The binder, a nanobody, covers a mostly helical face of a histidine kinase from Betaproteobacteria, where small nonpolar side chains lie beside a polar loop.

Target: MRVLYIDDDRINSLLFVEACRFAGGVETETAASGAEAMEVVQRWRPDLLVVDLHLPDTNGYALLPALRAQLQAPTLPAFLCTADETALVAGPAQEAGFDGCWSKPVDLQSILAELARRSGHSGLDRN

Starting nanobody: DVQLQASGGGSVQAGGSLRLSCVASQNGIENYAMGWYRQVPGSQRERVALIAGDITHYAGSVEGRFTISRDNAKNSIYLQMNNLKPEDSAVYYCRATRAGSYWGQGTQVTVSS

Structure prediction before any mutation:
């Protein structure tokens, strides 16, 4: 499973990558901006997106449909990350097409549980 | 529901310029991926330009000649088309995308030799 993690905080991105490496079965790429994310998806096709709401050059609400259009994948699984209370952004996130919201600092167990659930649908071993 | 109205099409000689406009019925267009598409009869619509926040992206055939922009106060996007060529002749459509997609009515651009 390939995960693109989009967050302008380089330390959070590094911690996410290391956590996914430890969990196994997850290949990761990161982007620190919307422009970088658009570049990454030209050369690398993710299976799931994790998108920060506030980025230096765009917002997660506008970025998600742009990424999905570029990939020609209108239902590509995507989760919004935010420092705000998730109840306050859940409506707008759903309207933008996100499958859920995660609060920052990102709860790693929630991410790993979601990745494991989606890996199980492939029929591959889930250790 | 977002309603989009495209305008600014017309006839121009090769080398000329046109500016297309697309007005959205709702505020908050900065929260959409907005774009311009074009279609020649008998062909599929092709994406010409995309804007999402400050990010812009162009088809290779128009890069350097066309510029997409957004004015949030006017709920509008624009396509500045410079150095027009006969192969740019098409019906141009604007599109707004979030979970779903919304299309404007087309505006005809005709470029003569």
């Amino acid at each position: 499973m390939r995960v693109l993690y989009i967050d302008d905080d380089r330390i959070n991105s590094l911690l996410f990558v290391e956590a996914c490496r430890f969990a196994g079965g997850v290949e990761t790429e990161t982007a620190a901006s919307g422009a970088e994310a658009m570049e990454v998806v030209q050369r690398w096709r993710p299976d799931l997106l994790v998108v920060d709401l506030h980025l230096p050059d765009t917002n997660g609400y506008a970025l998600l449909p742009a990424l999905r259009a570029q990939l020609q994948a209108p239902t590509l699984p995507a989760f919004l990350c935010t420092a705000d209370e998730t109840a306050l952004v859940a409506g707008p996130a759903q309207e933008a097409g996100f499958d859920g919201c995660w609060s920052k600092p990102v709860d790693l167990q929630s991410i790993l549980a979601e990745l494991a659930r989606r890996s199980g649908h492939s029929g591959l071993d889930r250790n | 529901d977002v309603q989009l109205q495209a305008s600014g099409g017309g006839s121009v000689q090769a080398g000329g310029s046109l500016r297309l406009s697309c007005v959205a019925s709702q505020n908050g267009i900065e929260n959409y991926a907005m774009g311009w598409y074009r279609q020649v009869p008998g062909s599929q619509r092709e994406r010409v330009a995309l804007i999402a926040g400050d990010i812009t992206h162009y088809a290779g055939s128009v890069e350097g000649r066309f510029t997409i922009s957004r004015d949030n106060a006017k709920n509008s996007i624009y396509l500045q088309m410079n150095n027009l060529k006969p192969e740019d002749s098409a019906v141009y459509y604007c599109r707004a995308t979030r979970a779903g997609s919304y299309w404007g009515q087309g505006t005809q651009v005709t470029v003569s030799s």

Numbering is sequential along each chain, with no antibody scheme. Initially, CDR1 and CDR2 cover the target's Asp57–Asn59 loop and the helix running from Tyr61, CDR2 also reaches Gly34 and Ala35, and CDR3 meets Pro65, Glu95 and Ala96. Nothing here is measured: all structures and outcomes are computed. Each trial swaps binder residues in the template, the best design so far, and is compared with it.

## Trial 1

D54L, in CDR2, outperforms the starting design in silico and becomes the template. Like the aspartate, Leu54 rests against target Asp57 and shares a backbone hydrogen bond with it. Since the contacts are unchanged, the gain may come from removing a negative charge beside an acidic residue.

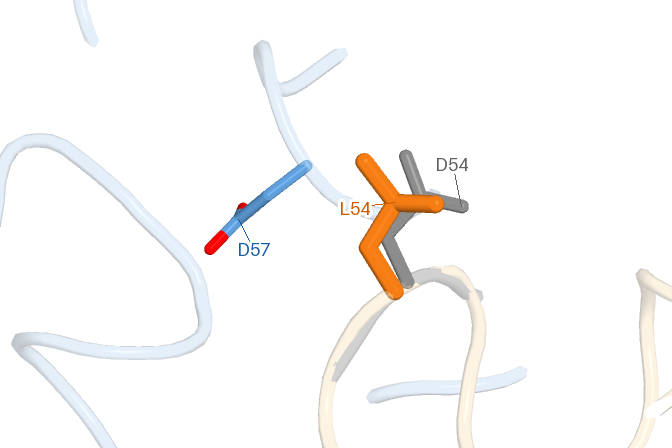
D54L beside target Asp57, with the old side chain gray, the new one orange and target residues blue. The close-ups each come from a single predicted structure, whose polar contacts are dashed; the text goes by what most predictions agree on, which may be fewer bonds.

## Trial 2

A99R, in CDR3, leaves predicted binding about the same and is not kept. Ala99 makes backbone hydrogen bonds with target Glu95 and Ala96. Arginine keeps the first, bonds to the Gln94 backbone and lies against Gly97, while binder Arg98 gains a salt bridge to Glu95. These additions bring no net benefit.

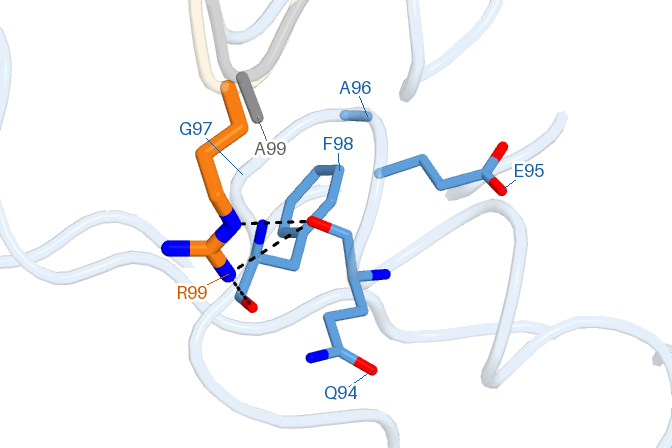
A99R with target residues Gln94 to Phe98.

## Trial 3

With G53H, in CDR2, the design is expected to be a far weaker binder. Gly53 only grazes target Asp57, Thr58 and Ala62, and the histidine variant cannot be placed reliably. A side chain here may disturb the loop as it stands in this template.

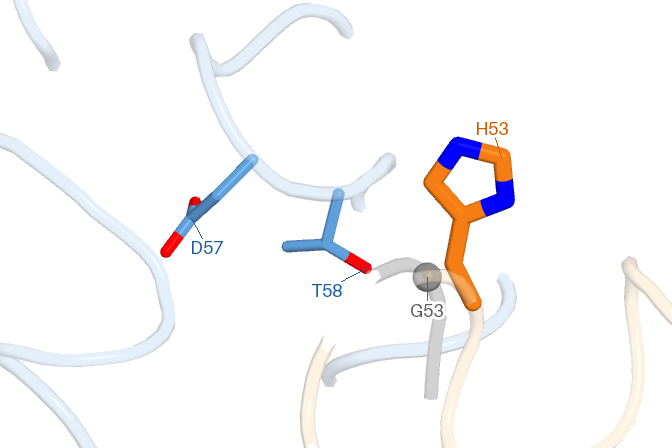
G53H near target Asp57 and Thr58.

## Trial 4

E30F and N31T in CDR1, H57D in CDR2 and S101D in CDR3 together underperform by a wide margin in silico. In the template, the Glu30 backbone and Asn31 hydrogen-bond to target Asn59, and Asn31 lies against Tyr61. Binder His57 skims Gln42 and Gln70, while Ser101 has no lasting partner. The variant's position is uncertain, and no single swap can be blamed.

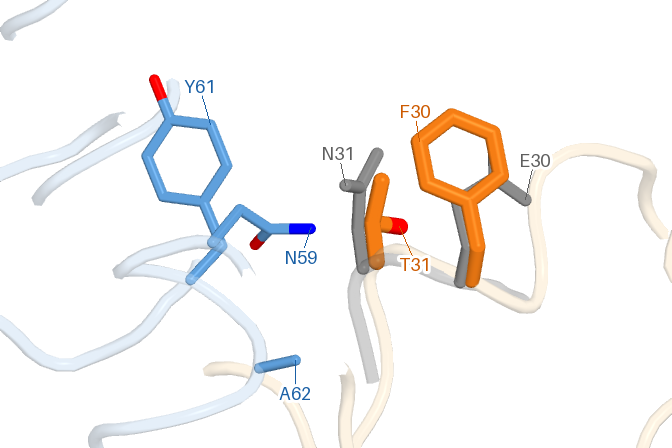
E30F and N31T, laid onto the earlier pose, near target Asn59, Tyr61 and Ala62.

## Trial 5

T97D, in CDR3, is expected to give a stronger binder and joins D54L in the template. Threonine sits against target Pro65, whereas aspartate only brushes it. The contacts do not explain the gain; an effect on the shape of CDR3 is one possibility.

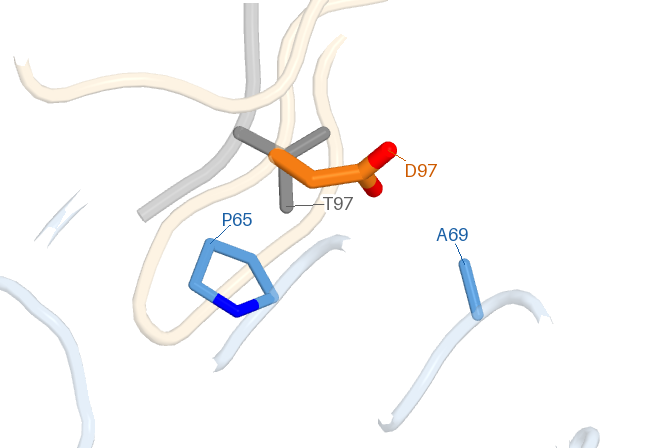
T97D beside target Pro65 and Ala69.

## Trial 6

Combining E30K (CDR1), G53D and L54F (CDR2) and R98P (CDR3) yields a much weaker predicted binder. The swaps alter residues at the target's Asp57–Asn59 loop and remove the arginine lying against Glu95. No dependable pose emerges. Acid near target Asp57 and a backbone-restricting proline are both plausible liabilities, but neither is isolated.

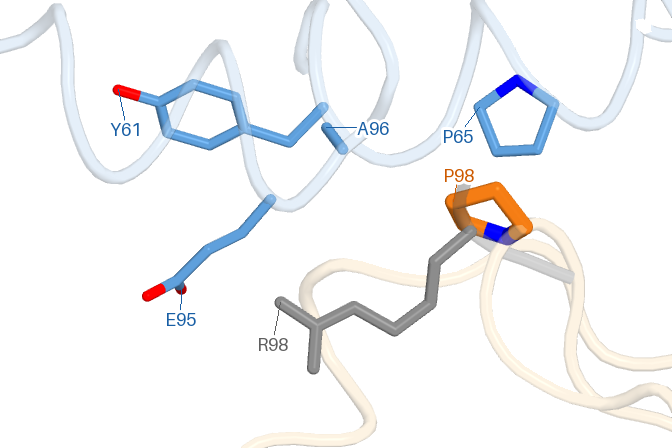
R98P, laid onto the earlier pose, near target Tyr61, Pro65, Glu95 and Ala96.

## Trial 7

I55L, in CDR2, matches the template in silico and is set aside. Isoleucine contacts target Gly34, Ala35, Asp57 and Thr58. Leucine keeps the packing on the first two and makes a backbone hydrogen bond with Asp57. Either aliphatic shape appears to suit this patch of small residues.

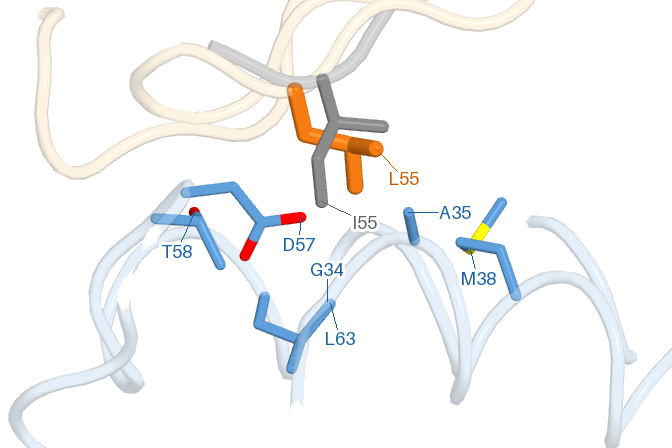
I55L among target Gly34, Ala35, Met38, Asp57 and Thr58.

## Trial 8

G53H, now on the template carrying D54L and T97D, underperforms severely in silico. Where glycine lightly meets target Asp57, Thr58 and Ala62, histidine settles against Thr58. That contact does not account for the loss, which may reflect strain in the surrounding loop.

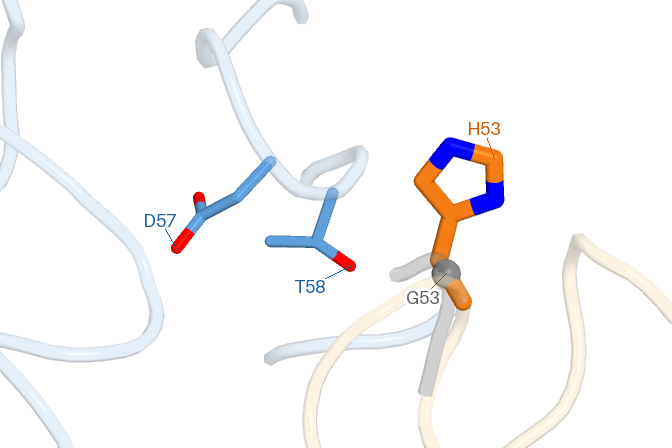
G53H alongside target Asp57 and Thr58.

## Trial 9

A much weaker binder is expected from A33F, in CDR1. Ala33 fits against target Pro65 and Ala66, and the phenylalanine variant has no trustworthy placement. The nanobody probably approaches this helix too closely to accommodate a ring.

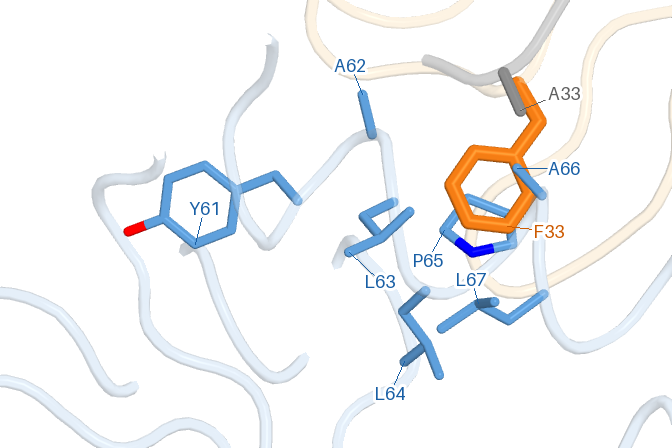
A33F, laid onto the earlier pose, against target residues Tyr61 to Leu67.

## Trial 10

G53S falls far below the template in silico. Glycine's faint contacts with target Asp57, Thr58 and Ala62 give way to an unresolved binding position. Serine is small, so bulk alone is an unlikely cause; in this template, CDR2 may rely on glycine's backbone freedom.

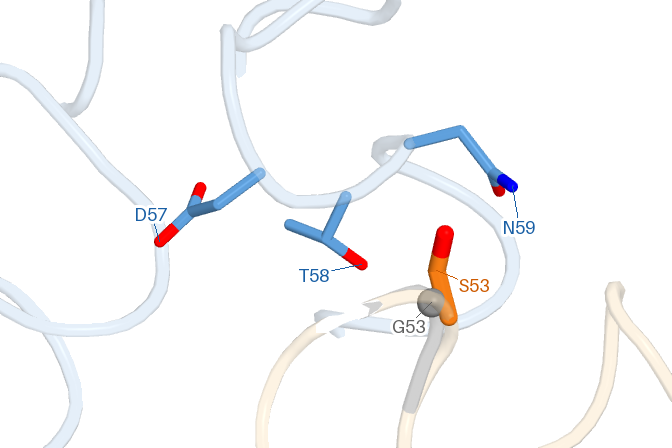
G53S near target Asp57, Thr58 and Asn59.

## Trial 11

G53H, I55L and H57I in CDR2, together with A99R in CDR3, outperform the template in silico, and all are carried forward.

Replacing a glycine that made little contact, His53 lies against target Thr58 and Asn59. Leu55 covers Gly34, Ala35 and Asp57, giving up packing on Thr58 but adding a backbone hydrogen bond to Asp57. Binder Ile57 takes over histidine's contact with Met38, a reasonable nonpolar pairing. Arg99 bonds to the Gln94 backbone and rests on Glu95 and Gly97, which alanine hardly reached. Binder Glu30 loses its bond to Asn59, and Leu54 its packing on Asp57.

Singly, on the templates tested, G53H is strongly unfavorable and I55L and A99R are neutral, while H57I is never tested alone. The credit therefore belongs to the combination, in which neighboring swaps may let CDR2 accommodate histidine.

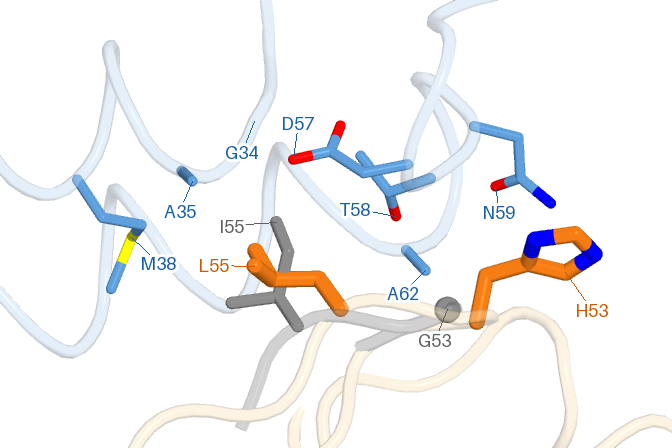
G53H and I55L with target Gly34, Ala35, Met38, Asp57, Thr58 and Asn59.

## Trial 12

R98Y, in CDR3, is expected to make a weaker binder. Tyrosine retains arginine's packing on target Glu95 and Ala96 and adds a hydrogen bond to the Glu95 backbone, but binder Leu50 loses contact with Ala66. Removing a positive charge near the glutamate may outweigh the new bond.

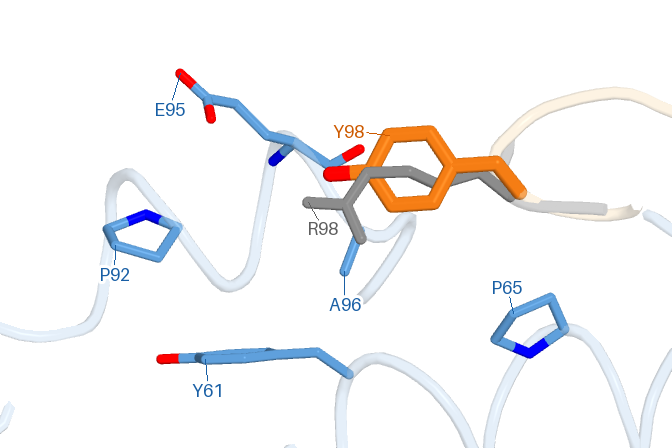
R98Y near target Tyr61, Pro65, Pro92, Glu95 and Ala96.

## Trial 13

D97Y underperforms heavily in silico. Aspartate rests on target Pro65 in this template; tyrosine reaches Ala69 as well, and binder Leu54 regains its packing on Asp57. Despite the added contact, a large neutral ring seems poorly suited to this position.

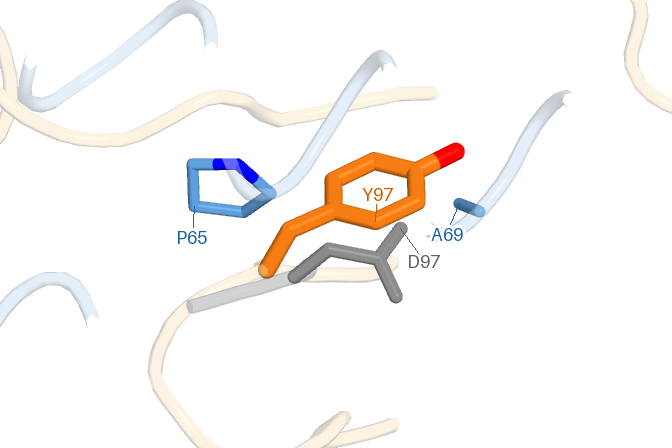
D97Y against target Pro65 and Ala69.

## Trial 14

For D97E, the expectation is a weaker binder. Glutamate keeps the charge and extends the contact from target Pro65 to Ala69. Charge alone is evidently insufficient, and the longer side chain may crowd the helix or bring its carboxylate against a nonpolar surface.

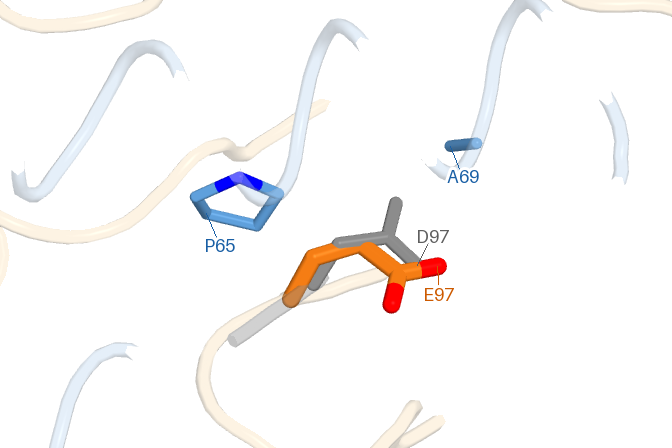
D97E beside target Pro65 and Ala69.

## Trial 15

D97N also underperforms in silico. The nanobody adopts a different pose, in which Asn97 leaves target Pro65, hydrogen-bonds to Glu39 and lies against Gln42. Asparagine is nearly the same size as aspartate, which suggests that charge matters here as well as length.

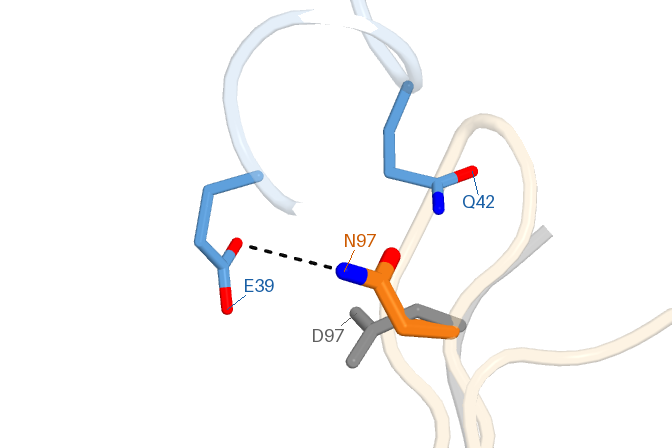
D97N near target Glu39 and Gln42, with the old binder laid onto the new pose.

## Trial 16

A33I in CDR1, with R95F, D97M and R99S in CDR3, is expected to produce a far weaker binder. The nanobody moves to another surface. Ile33 and Met97 leave target Pro65 for a patch around Leu15, and Phe95 meets Pro105 where arginine had skimmed Ala69. Ser99 exchanges the Gln94–Gly97 region for Phe22, Ala23 and hydrogen bonds to Gln109. The individual effects cannot be separated.

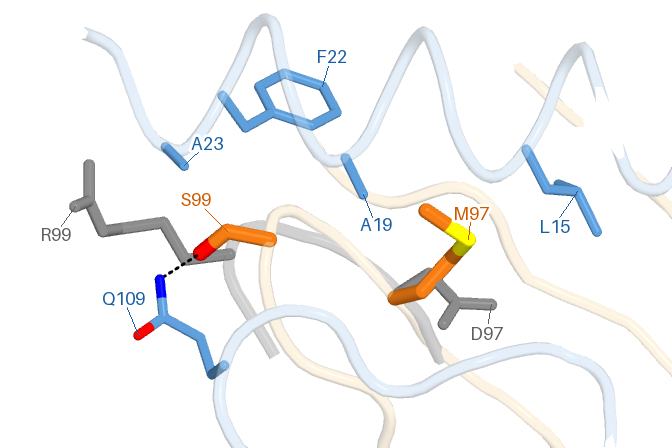
D97M and R99S near target Leu15, Ala19, Phe22, Ala23 and Gln109, with the old binder laid onto the new pose.

## Trial 17

R98F underperforms the template in silico. Phenylalanine covers target Glu95 and Ala96 as arginine does, but binder Leu50 again separates from Ala66. The parallel with tyrosine suggests that a flexible, positive side chain suits this site better than an aromatic one.

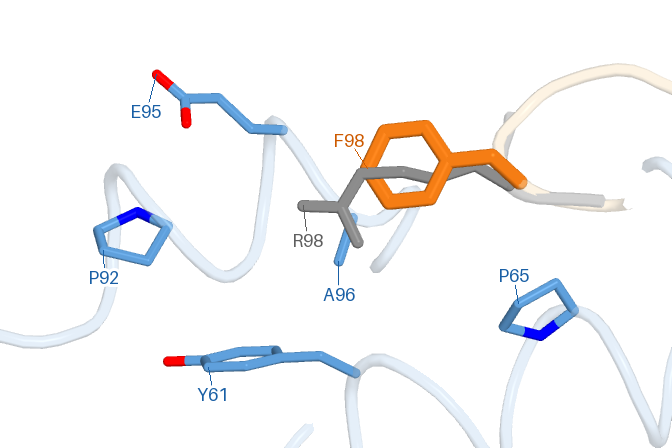
R98F near target Tyr61, Pro65, Pro92, Glu95 and Ala96.

## Final design and target preferences

The best design is that of trial 11, carrying G53H, D54L, I55L, H57I, T97D and A99R. It has a confidently modelled interface and is expected to be a much stronger binder than the start.

Final nanobody: DVQLQASGGGSVQAGGSLRLSCVASQNGIENYAMGWYRQVPGSQRERVALIAHLLTIYAGSVEGRFTISRDNAKNSIYLQMNNLKPEDSAVYYCRADRRGSYWGQGTQVTVSS

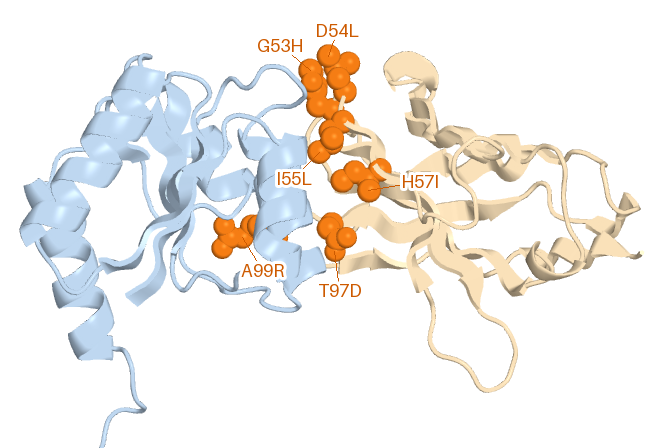
The final complex, with the target pale blue, the binder pale orange and side chains that differ from the start as orange spheres.

Along the target's Tyr61–Gln70 helix, the predictions favor a small binder residue at 33 and aspartate, both short and acidic, at 97. Binder Asn31, Arg47, Leu50 and Ala52 maintain contacts with this helix and the preceding loop, although none is tested alone.

Beside target Asp57, leucine is preferred to aspartate at binder position 54. Aliphatic side chains at binder 55 and 57 cover Gly34, Ala35 and Met38. Position 53 favors glycine in the earlier templates, with histidine accepted only alongside I55L, H57I and A99R. Near target Glu95, arginine is favored at binder 98, while 99 accepts alanine or arginine.

The predictions argue against aromatic rings at binder 33, 97 and 98, against lengthening or neutralizing Asp97, and against replacing Gly53 in isolation. Extra contacts alone are a poor guide to predicted strength on this surface.